The target is the bacterial large ribosomal subunit protein uL22.

Target sequence: MDVTTTIKYVRISPTKLNRVIKEIVGKNVSDALIILKFLPQKGAELIYKALHSAKSNAVNNYQMTEQELVVKEGYIGQALIMKRFRPMSKGRSGKIQKKLSHITITLNEGSSHGAKN

Starting nanobody, numbered sequentially along the chain: QVQLVESGGGLVQAGGSLRLSCTASGRAVSDLDVAWFRQAPGKERDRVSAILGDDGSTWYHDSVKGRFTISRDNAKNTVYLQMNSLKPEDTAVYYCAARDADDTKGFGENLYWGQGTQVTVSS

Backbone model:
């Protein structure tokens, strides 16, 4: 059974996020959380929070065993460009485009042991 | 406010062993998450191993699993990295880093770093 979490509209490039994701894919979730605590890349804290939330969801809502949770996959998608409007006293609206990423993390139980066999 | 001092580096032949020490001052090591990093010439600094302050959980990079062991002695306020079966690829400057075990802070920008100790493994 797979538990998936998504972080939307992250202002970090897909390349930088993929460096973080590759460090944790295939790892036990507890190990992945420790890895993230010591990564220098900007996205590590965001991914830590997402992974911690996904772990809590898997344990509390799906009755999964915390010690058996593994990061099965991580995927970084390019998000939609967000428009922003600035109030301007001169009657001109300023439009700002921001490139954003989506982060999708999938957990499941026991893949590291099952995959070995 | 936290000072970290590494020791135990040196030159060793392949297959040999070294034990690195990281002694903390200013804070109890049991209140810190501590990790070892290494930086080979021309490469980025990379994680080697970690030990968490609260429950003593450990982590190892795949390239060192089964060869390196991280441990902690609270009475000496010191974290050790026992390095066995050393390979020339383990040659690097080794650094210890620490952060508050309370995870309400940011991760990379809040690290305290030691000065580093050179490990050279000859073939």

All structures and outcomes here are computed predictions, and none has been tested experimentally.

Round 1 tries p.Ala50Arg + p.Thr58Leu, which is predicted to impair binding. In the starting binder, CDR2 residue Ala50 rests against target Phe38, while Thr58 only grazes target Ile34. The variant cannot be placed reliably. A long, charged arginine may not fit where a methyl group meets the ring, though either change could be responsible.

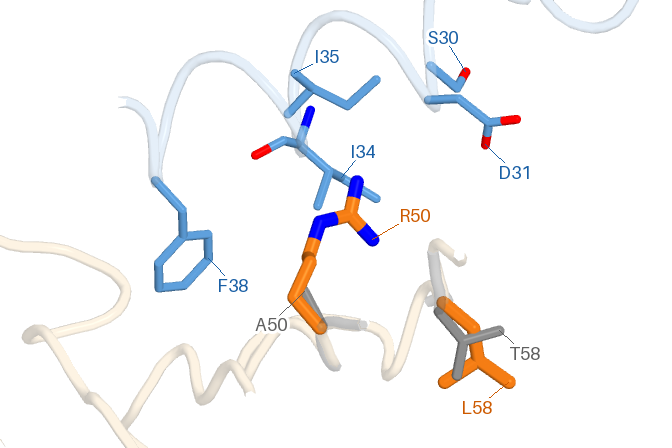
The p.Ala50Arg + p.Thr58Leu variant is overlaid on the earlier pose near target Ile34 and Phe38, with old side chains gray, new ones orange and target residues blue. Only one of the repeated predictions is pictured each time, with dashes for its possible hydrogen bonds; some don't hold up in repeat predictions, and the text doesn't count them.

With p.Val34Thr + p.Asp103Thr in round 2, the modelled interface improves. Binder position 34, in CDR1, brushes target Phe38 both before and after. In CDR3, Asp103 gives up a hydrogen bond to target Tyr48, and the threonine only skims Tyr48 and Lys37. Binder Arg47 also loses its contact with target Leu39. These contacts do not explain the gain, but both changes are carried forward.

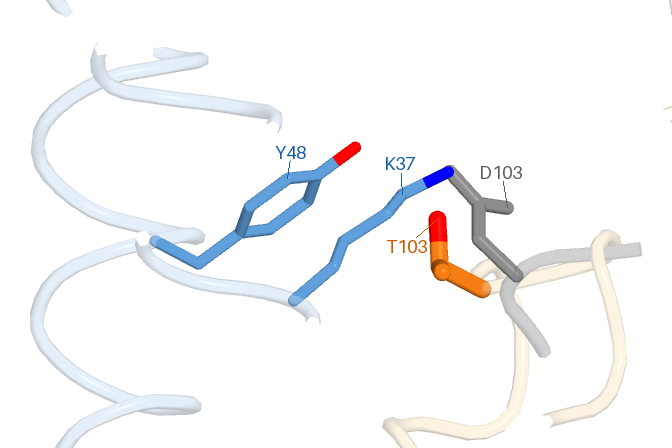
The p.Asp103Thr change is shown with target Lys37 and Tyr48.

Round 3, p.Leu52His + p.Gly106Arg, is expected to give a weaker binder than the best design so far. Leu52 in CDR2 lies against target Ile34, and Gly106 in CDR3 sits lightly by target Glu45. No dependable pose emerges. Histidine may be too polar for the isoleucine, or arginine too bulky for the loop despite the nearby acid.

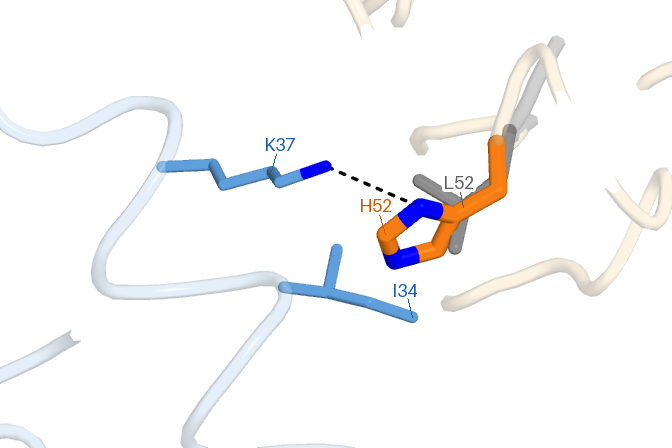
The p.Leu52His change is shown with target Ile34 and Lys37.

In round 4, p.Leu52Phe + p.Leu111Val is predicted to be severely damaging. The two binder leucines cover target Ile34 and Phe38, respectively, and the variant's placement is uncertain. Both replacements are hydrophobic, which suggests that shape matters: the ring may crowd Ile34, or the shorter valine in CDR3 may fall short of Phe38.

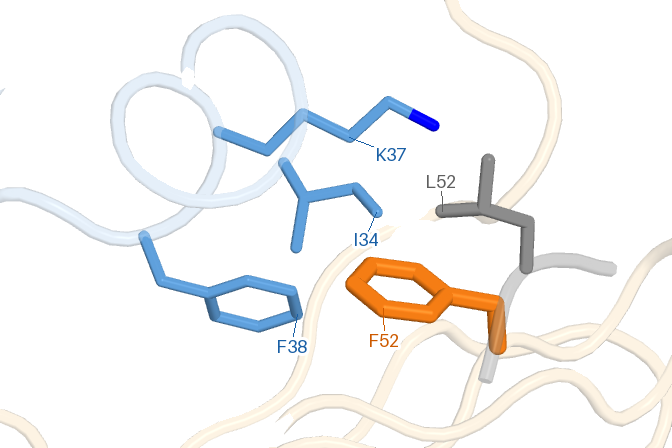
The p.Leu52Phe change is shown with target Ile34, Lys37 and Phe38.

Round 5 brings p.Ala35Gly + p.Gly106Thr, and the modelled interface deteriorates. Ala35 in CDR1 packs against target Phe38, which glycine scarcely reaches. Binder Thr106 makes no lasting contact where glycine had grazed target Glu45. Framework Arg47 picks up target Ile35, apparently too little to compensate. Losing the methyl group beside Phe38 is one plausible cost.

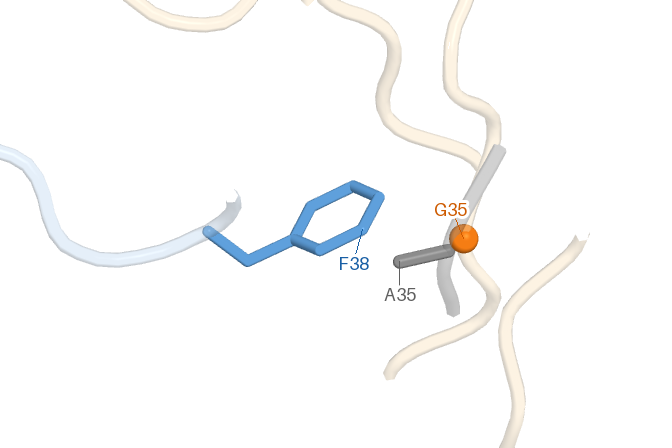
The p.Ala35Gly change is shown with target Phe38.

The pair in round 6, p.Ala50Arg + p.Phe107Ile, is expected to hurt badly. Phe107 in CDR3 spreads across target Leu36, Lys37, Ala44, Glu45 and Tyr48, and its backbone hydrogen-bonds to Glu45. The variant has no reliable pose. Isoleucine probably cannot cover what the flat ring does, although the arginine again threatens the fit against target Phe38.

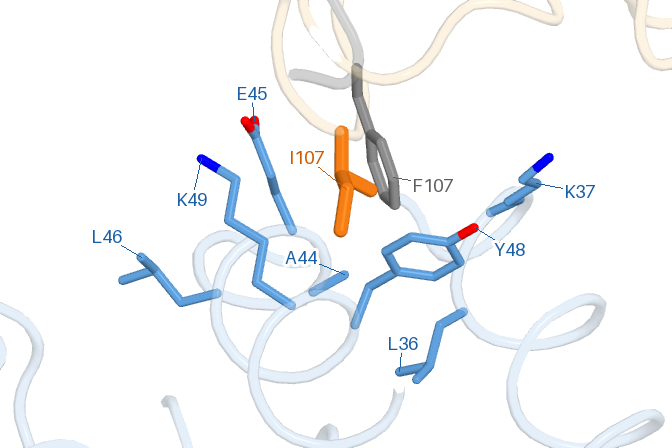
The p.Phe107Ile change is overlaid on the earlier pose among target Leu36, Lys37, Ala44, Glu45 and Tyr48.

Round 7 tests p.Asp102Tyr + p.Lys105Arg, both in CDR3, and is predicted to improve binding. Position 102 has no persistent target contact before or after, and Arg105 gains only a glancing one with target Glu45. More happens around them. Binder Gly108 gains a main-chain hydrogen bond with target Lys37, and binder Arg99 now packs on target Phe38. Against that, Arg99 loses its bond to the Lys37 backbone and sits near that residue's positive charge, while Phe107 loses its bond to Glu45. The benefit may be indirect, through a resettling of the loop. Both changes are kept.

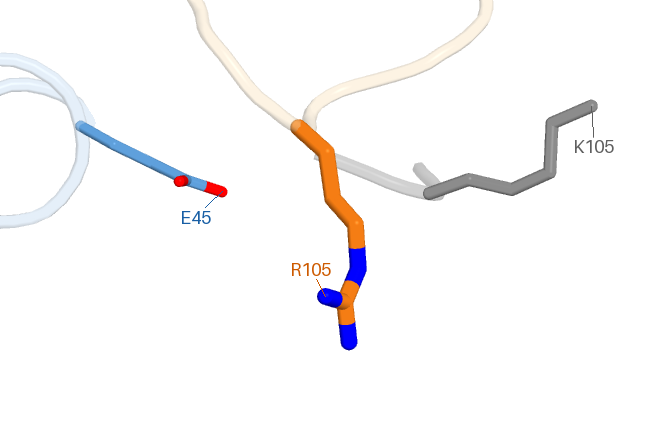
The p.Lys105Arg change is shown near target Glu45, with the old binder overlaid on the new pose.

For round 8, p.Ser57Asp + p.Gly108Arg is expected to make a much weaker binder. Ser57 in CDR2 is only in passing contact with target Ile34, but Gly108 bonds main chain to main chain with target Lys37 and Leu39. The variant finds no convincing placement. So close an approach may leave little room for a side chain at 108.

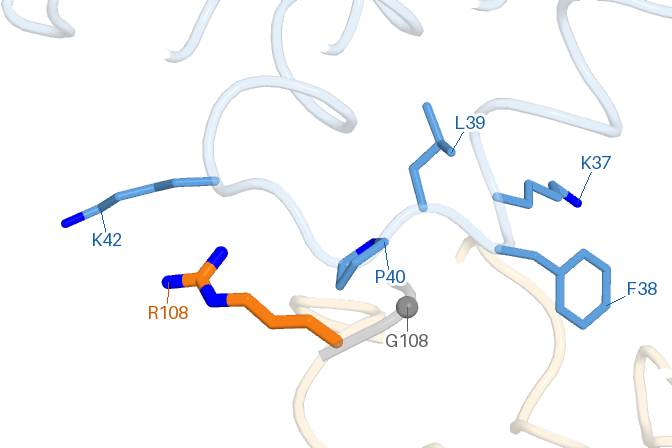
The p.Gly108Arg change is overlaid on the earlier pose beside target Lys37, Phe38, Leu39, Pro40 and Lys42.

Round 9, p.Asp33Leu + p.Gly108Arg, is predicted to impair binding sharply. Asp33 in CDR1 forms a salt bridge with target Lys37 and leans on target Phe38; leucine cannot supply the charge. The pose is again unresolved. Suspicion of Arg108 grows, but its presence prevents a separate verdict on the salt bridge.

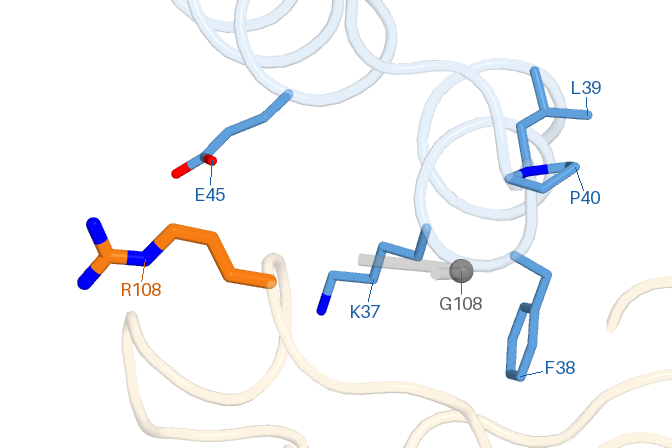
The p.Gly108Arg change is overlaid on the earlier pose beside target Lys37, Phe38, Leu39, Pro40 and Glu45.

With p.Ala35Tyr + p.Leu52Asn in round 10, the modelled interface deteriorates markedly. The original binder residues meet target Phe38 and Ile34, and the variant cannot be positioned with confidence. Tyrosine may overfill the space that glycine underfilled, and polar asparagine is a poor chemical match for isoleucine.

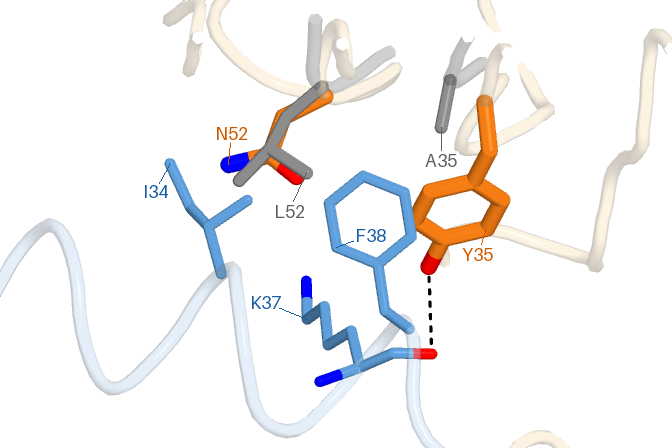
The p.Ala35Tyr + p.Leu52Asn changes are shown with target Ile34, Lys37 and Phe38.

Round 11 combines p.Leu52Glu + p.Arg99Phe and is predicted to be highly damaging. The binder adopts a different pose. Its residue 52 leaves target Ile34 for a salt bridge with Lys16 and a hydrogen bond to the Lys42 backbone. Its residue 99 moves from target Lys37 and Phe38 to Glu23, Leu39 and Pro40. The charge clash with Lys37 is gone, but the new contacts seem a poor substitute for the original arrangement.

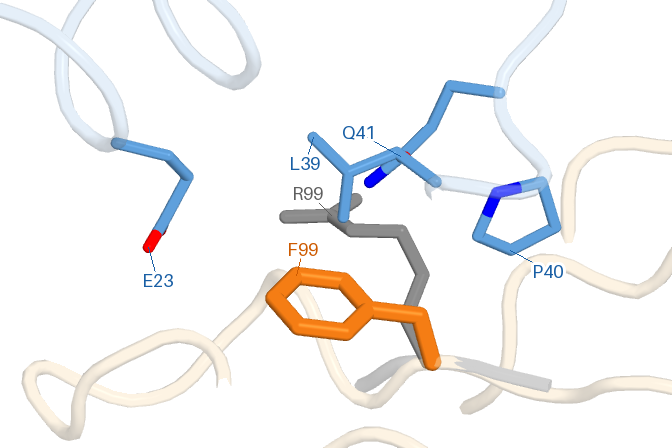
The p.Arg99Phe change is shown near target Glu23, Leu39, Pro40 and Gln41, with the old binder overlaid on the new pose.

In round 12, p.Thr104Ile + p.Glu109Arg is expected to help. Both lie in CDR3. Thr104 only brushed target Glu45, whereas isoleucine packs against target Lys49, presumably along its hydrocarbon stem. Glu109 loosely bordered target Leu39 through Lys42, whereas arginine rests on Pro40 and forms a salt bridge with Glu45. Binder Arg99 also regains its bond to the target's Lys37 backbone, and the backbone of binder Gly106 bonds to Glu45. Better charge matching and added packing could both contribute, and the pair joins the best design so far.

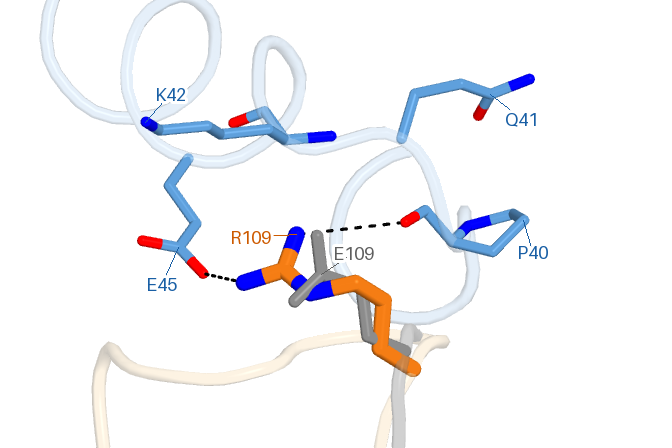
The p.Glu109Arg change is shown with target Pro40, Gln41, Lys42 and Glu45.

Round 13, p.Thr34Val + p.Arg105Asp, is expected to hurt substantially. The restored binder valine grazes target Phe38 just as threonine did. Binder Asp105 exchanges a slight contact with target Glu45 for a salt bridge with Lys49. The contacts alone do not account for the loss, though an acid near Glu45 could be unfavorable.

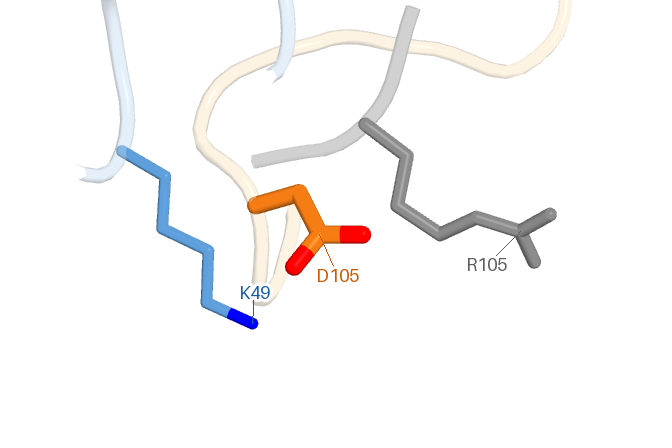
The p.Arg105Asp change is shown near target Lys49, with the old binder overlaid on the new pose.

Round 14 introduces p.Gly108Met + p.Arg109Tyr, predicted to impair binding greatly. Binder Met108 packs on target Pro40 and Lys42, in place of glycine's main-chain bonds to Lys37 and Leu39. Tyr109 holds no steady contact, so the salt bridge to target Glu45 disappears. Binder Arg47 gains target Phe38 and Leu39, but the extra packing does not seem to repay the lost polar interactions.

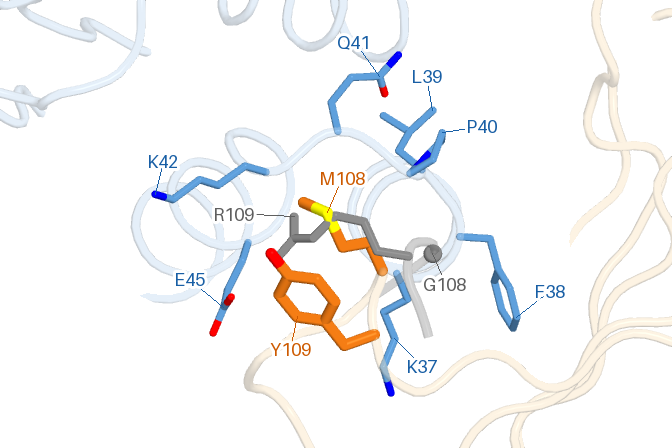
The p.Gly108Met + p.Arg109Tyr changes are shown with target Lys37 through Lys42 and Glu45.

In round 15, p.Gly108Asp + p.Arg109Lys is expected to yield a far weaker binder. Binder Asp108 touches target Pro40 but lacks glycine's backbone bonds, and Lys109 makes no stable contact despite keeping the charge. Binder Arg99 comes off target Lys37, while Arg47 gains target Phe38. A side chain at 108 may displace the loop, so lysine itself cannot be singled out.

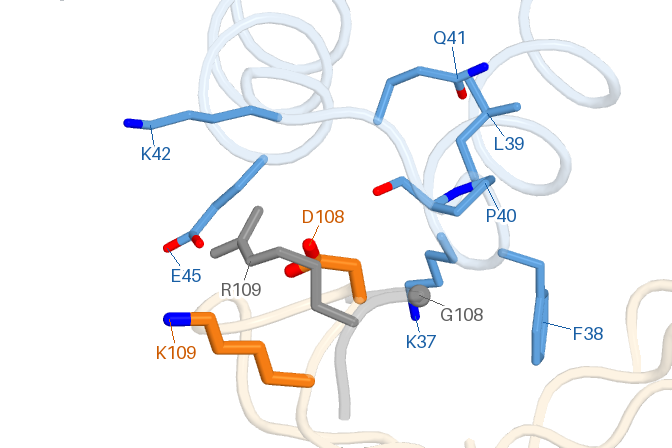
The p.Gly108Asp + p.Arg109Lys changes are shown with target Lys37 through Lys42 and Glu45.

Round 16 tries p.Phe107Trp + p.Leu111Gln, and the modelled interface deteriorates severely. Binder Phe107 occupies the patch between target Leu36 and Tyr48, and Leu111 lies on target Phe38. The variant has no trustworthy pose. Tryptophan may be the wrong shape for that patch, or glutamine too polar for the ring.

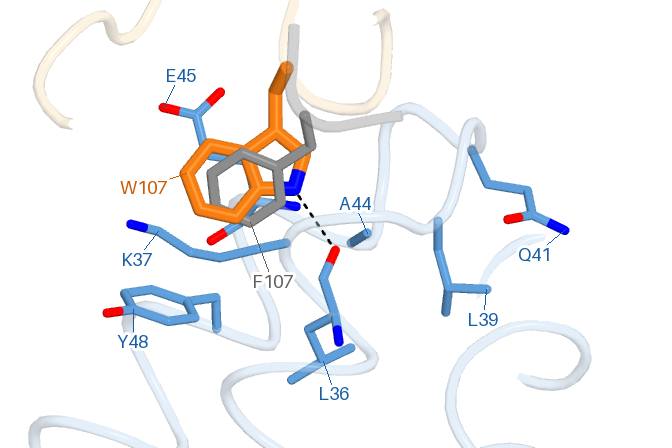
The p.Phe107Trp change is shown with target Leu36, Lys37, Ala44, Glu45 and Tyr48.

The best design overall comes from round 12 and carries p.Val34Thr + p.Asp102Tyr + p.Asp103Thr + p.Thr104Ile + p.Lys105Arg + p.Glu109Arg. It is expected to be a much stronger binder than the starting nanobody, although confidence in its modelled interface is only moderate.

Final sequence: QVQLVESGGGLVQAGGSLRLSCTASGRAVSDLDTAWFRQAPGKERDRVSAILGDDGSTWYHDSVKGRFTISRDNAKNTVYLQMNSLKPEDTAVYYCAARDAYTIRGFGRNLYWGQGTQVTVSS

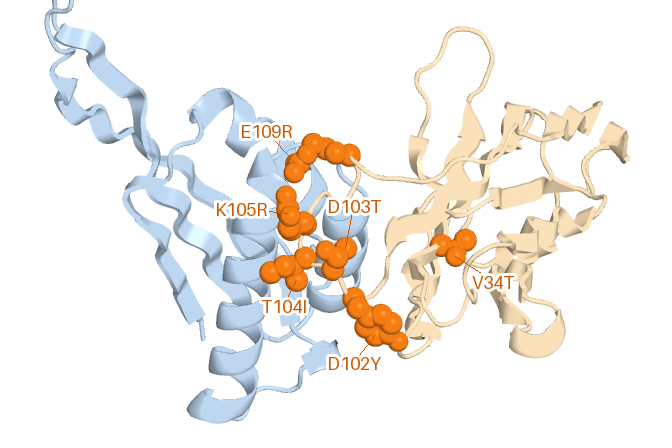
The whole final complex is shown with the target pale blue, the binder pale orange and the side chains that differ from the start as orange spheres.

The predictions favor a binder that closely surrounds target Phe38, using small alanines at 35 and 50, hydrophobic Phe37 and Leu111, and packing from Asp33 and Arg99. Binder Leu52 and Trp59 cover target Ile34, and Phe107 supplies a ring for the patch bounded by target Leu36, Ala44 and Tyr48. Glycine at 108 appears to let the backbone pair with target Lys37 and Leu39, and glycine is also preferred at 106. Around this core, the favored design sets binder Asp33 against target Lys37, Arg47 against Glu23, Arg109 against Glu45, and hydrophobic Ile104 against Lys49.

The predictions discourage any side chain at binder position 108, resized or polar replacements in the hydrophobic core, and an acid at 105 even when it finds a salt bridge. Because every change came with a partner, these preferences are inferred from pairs. They point toward preserving the core and refining the CDR3 residues along its edge.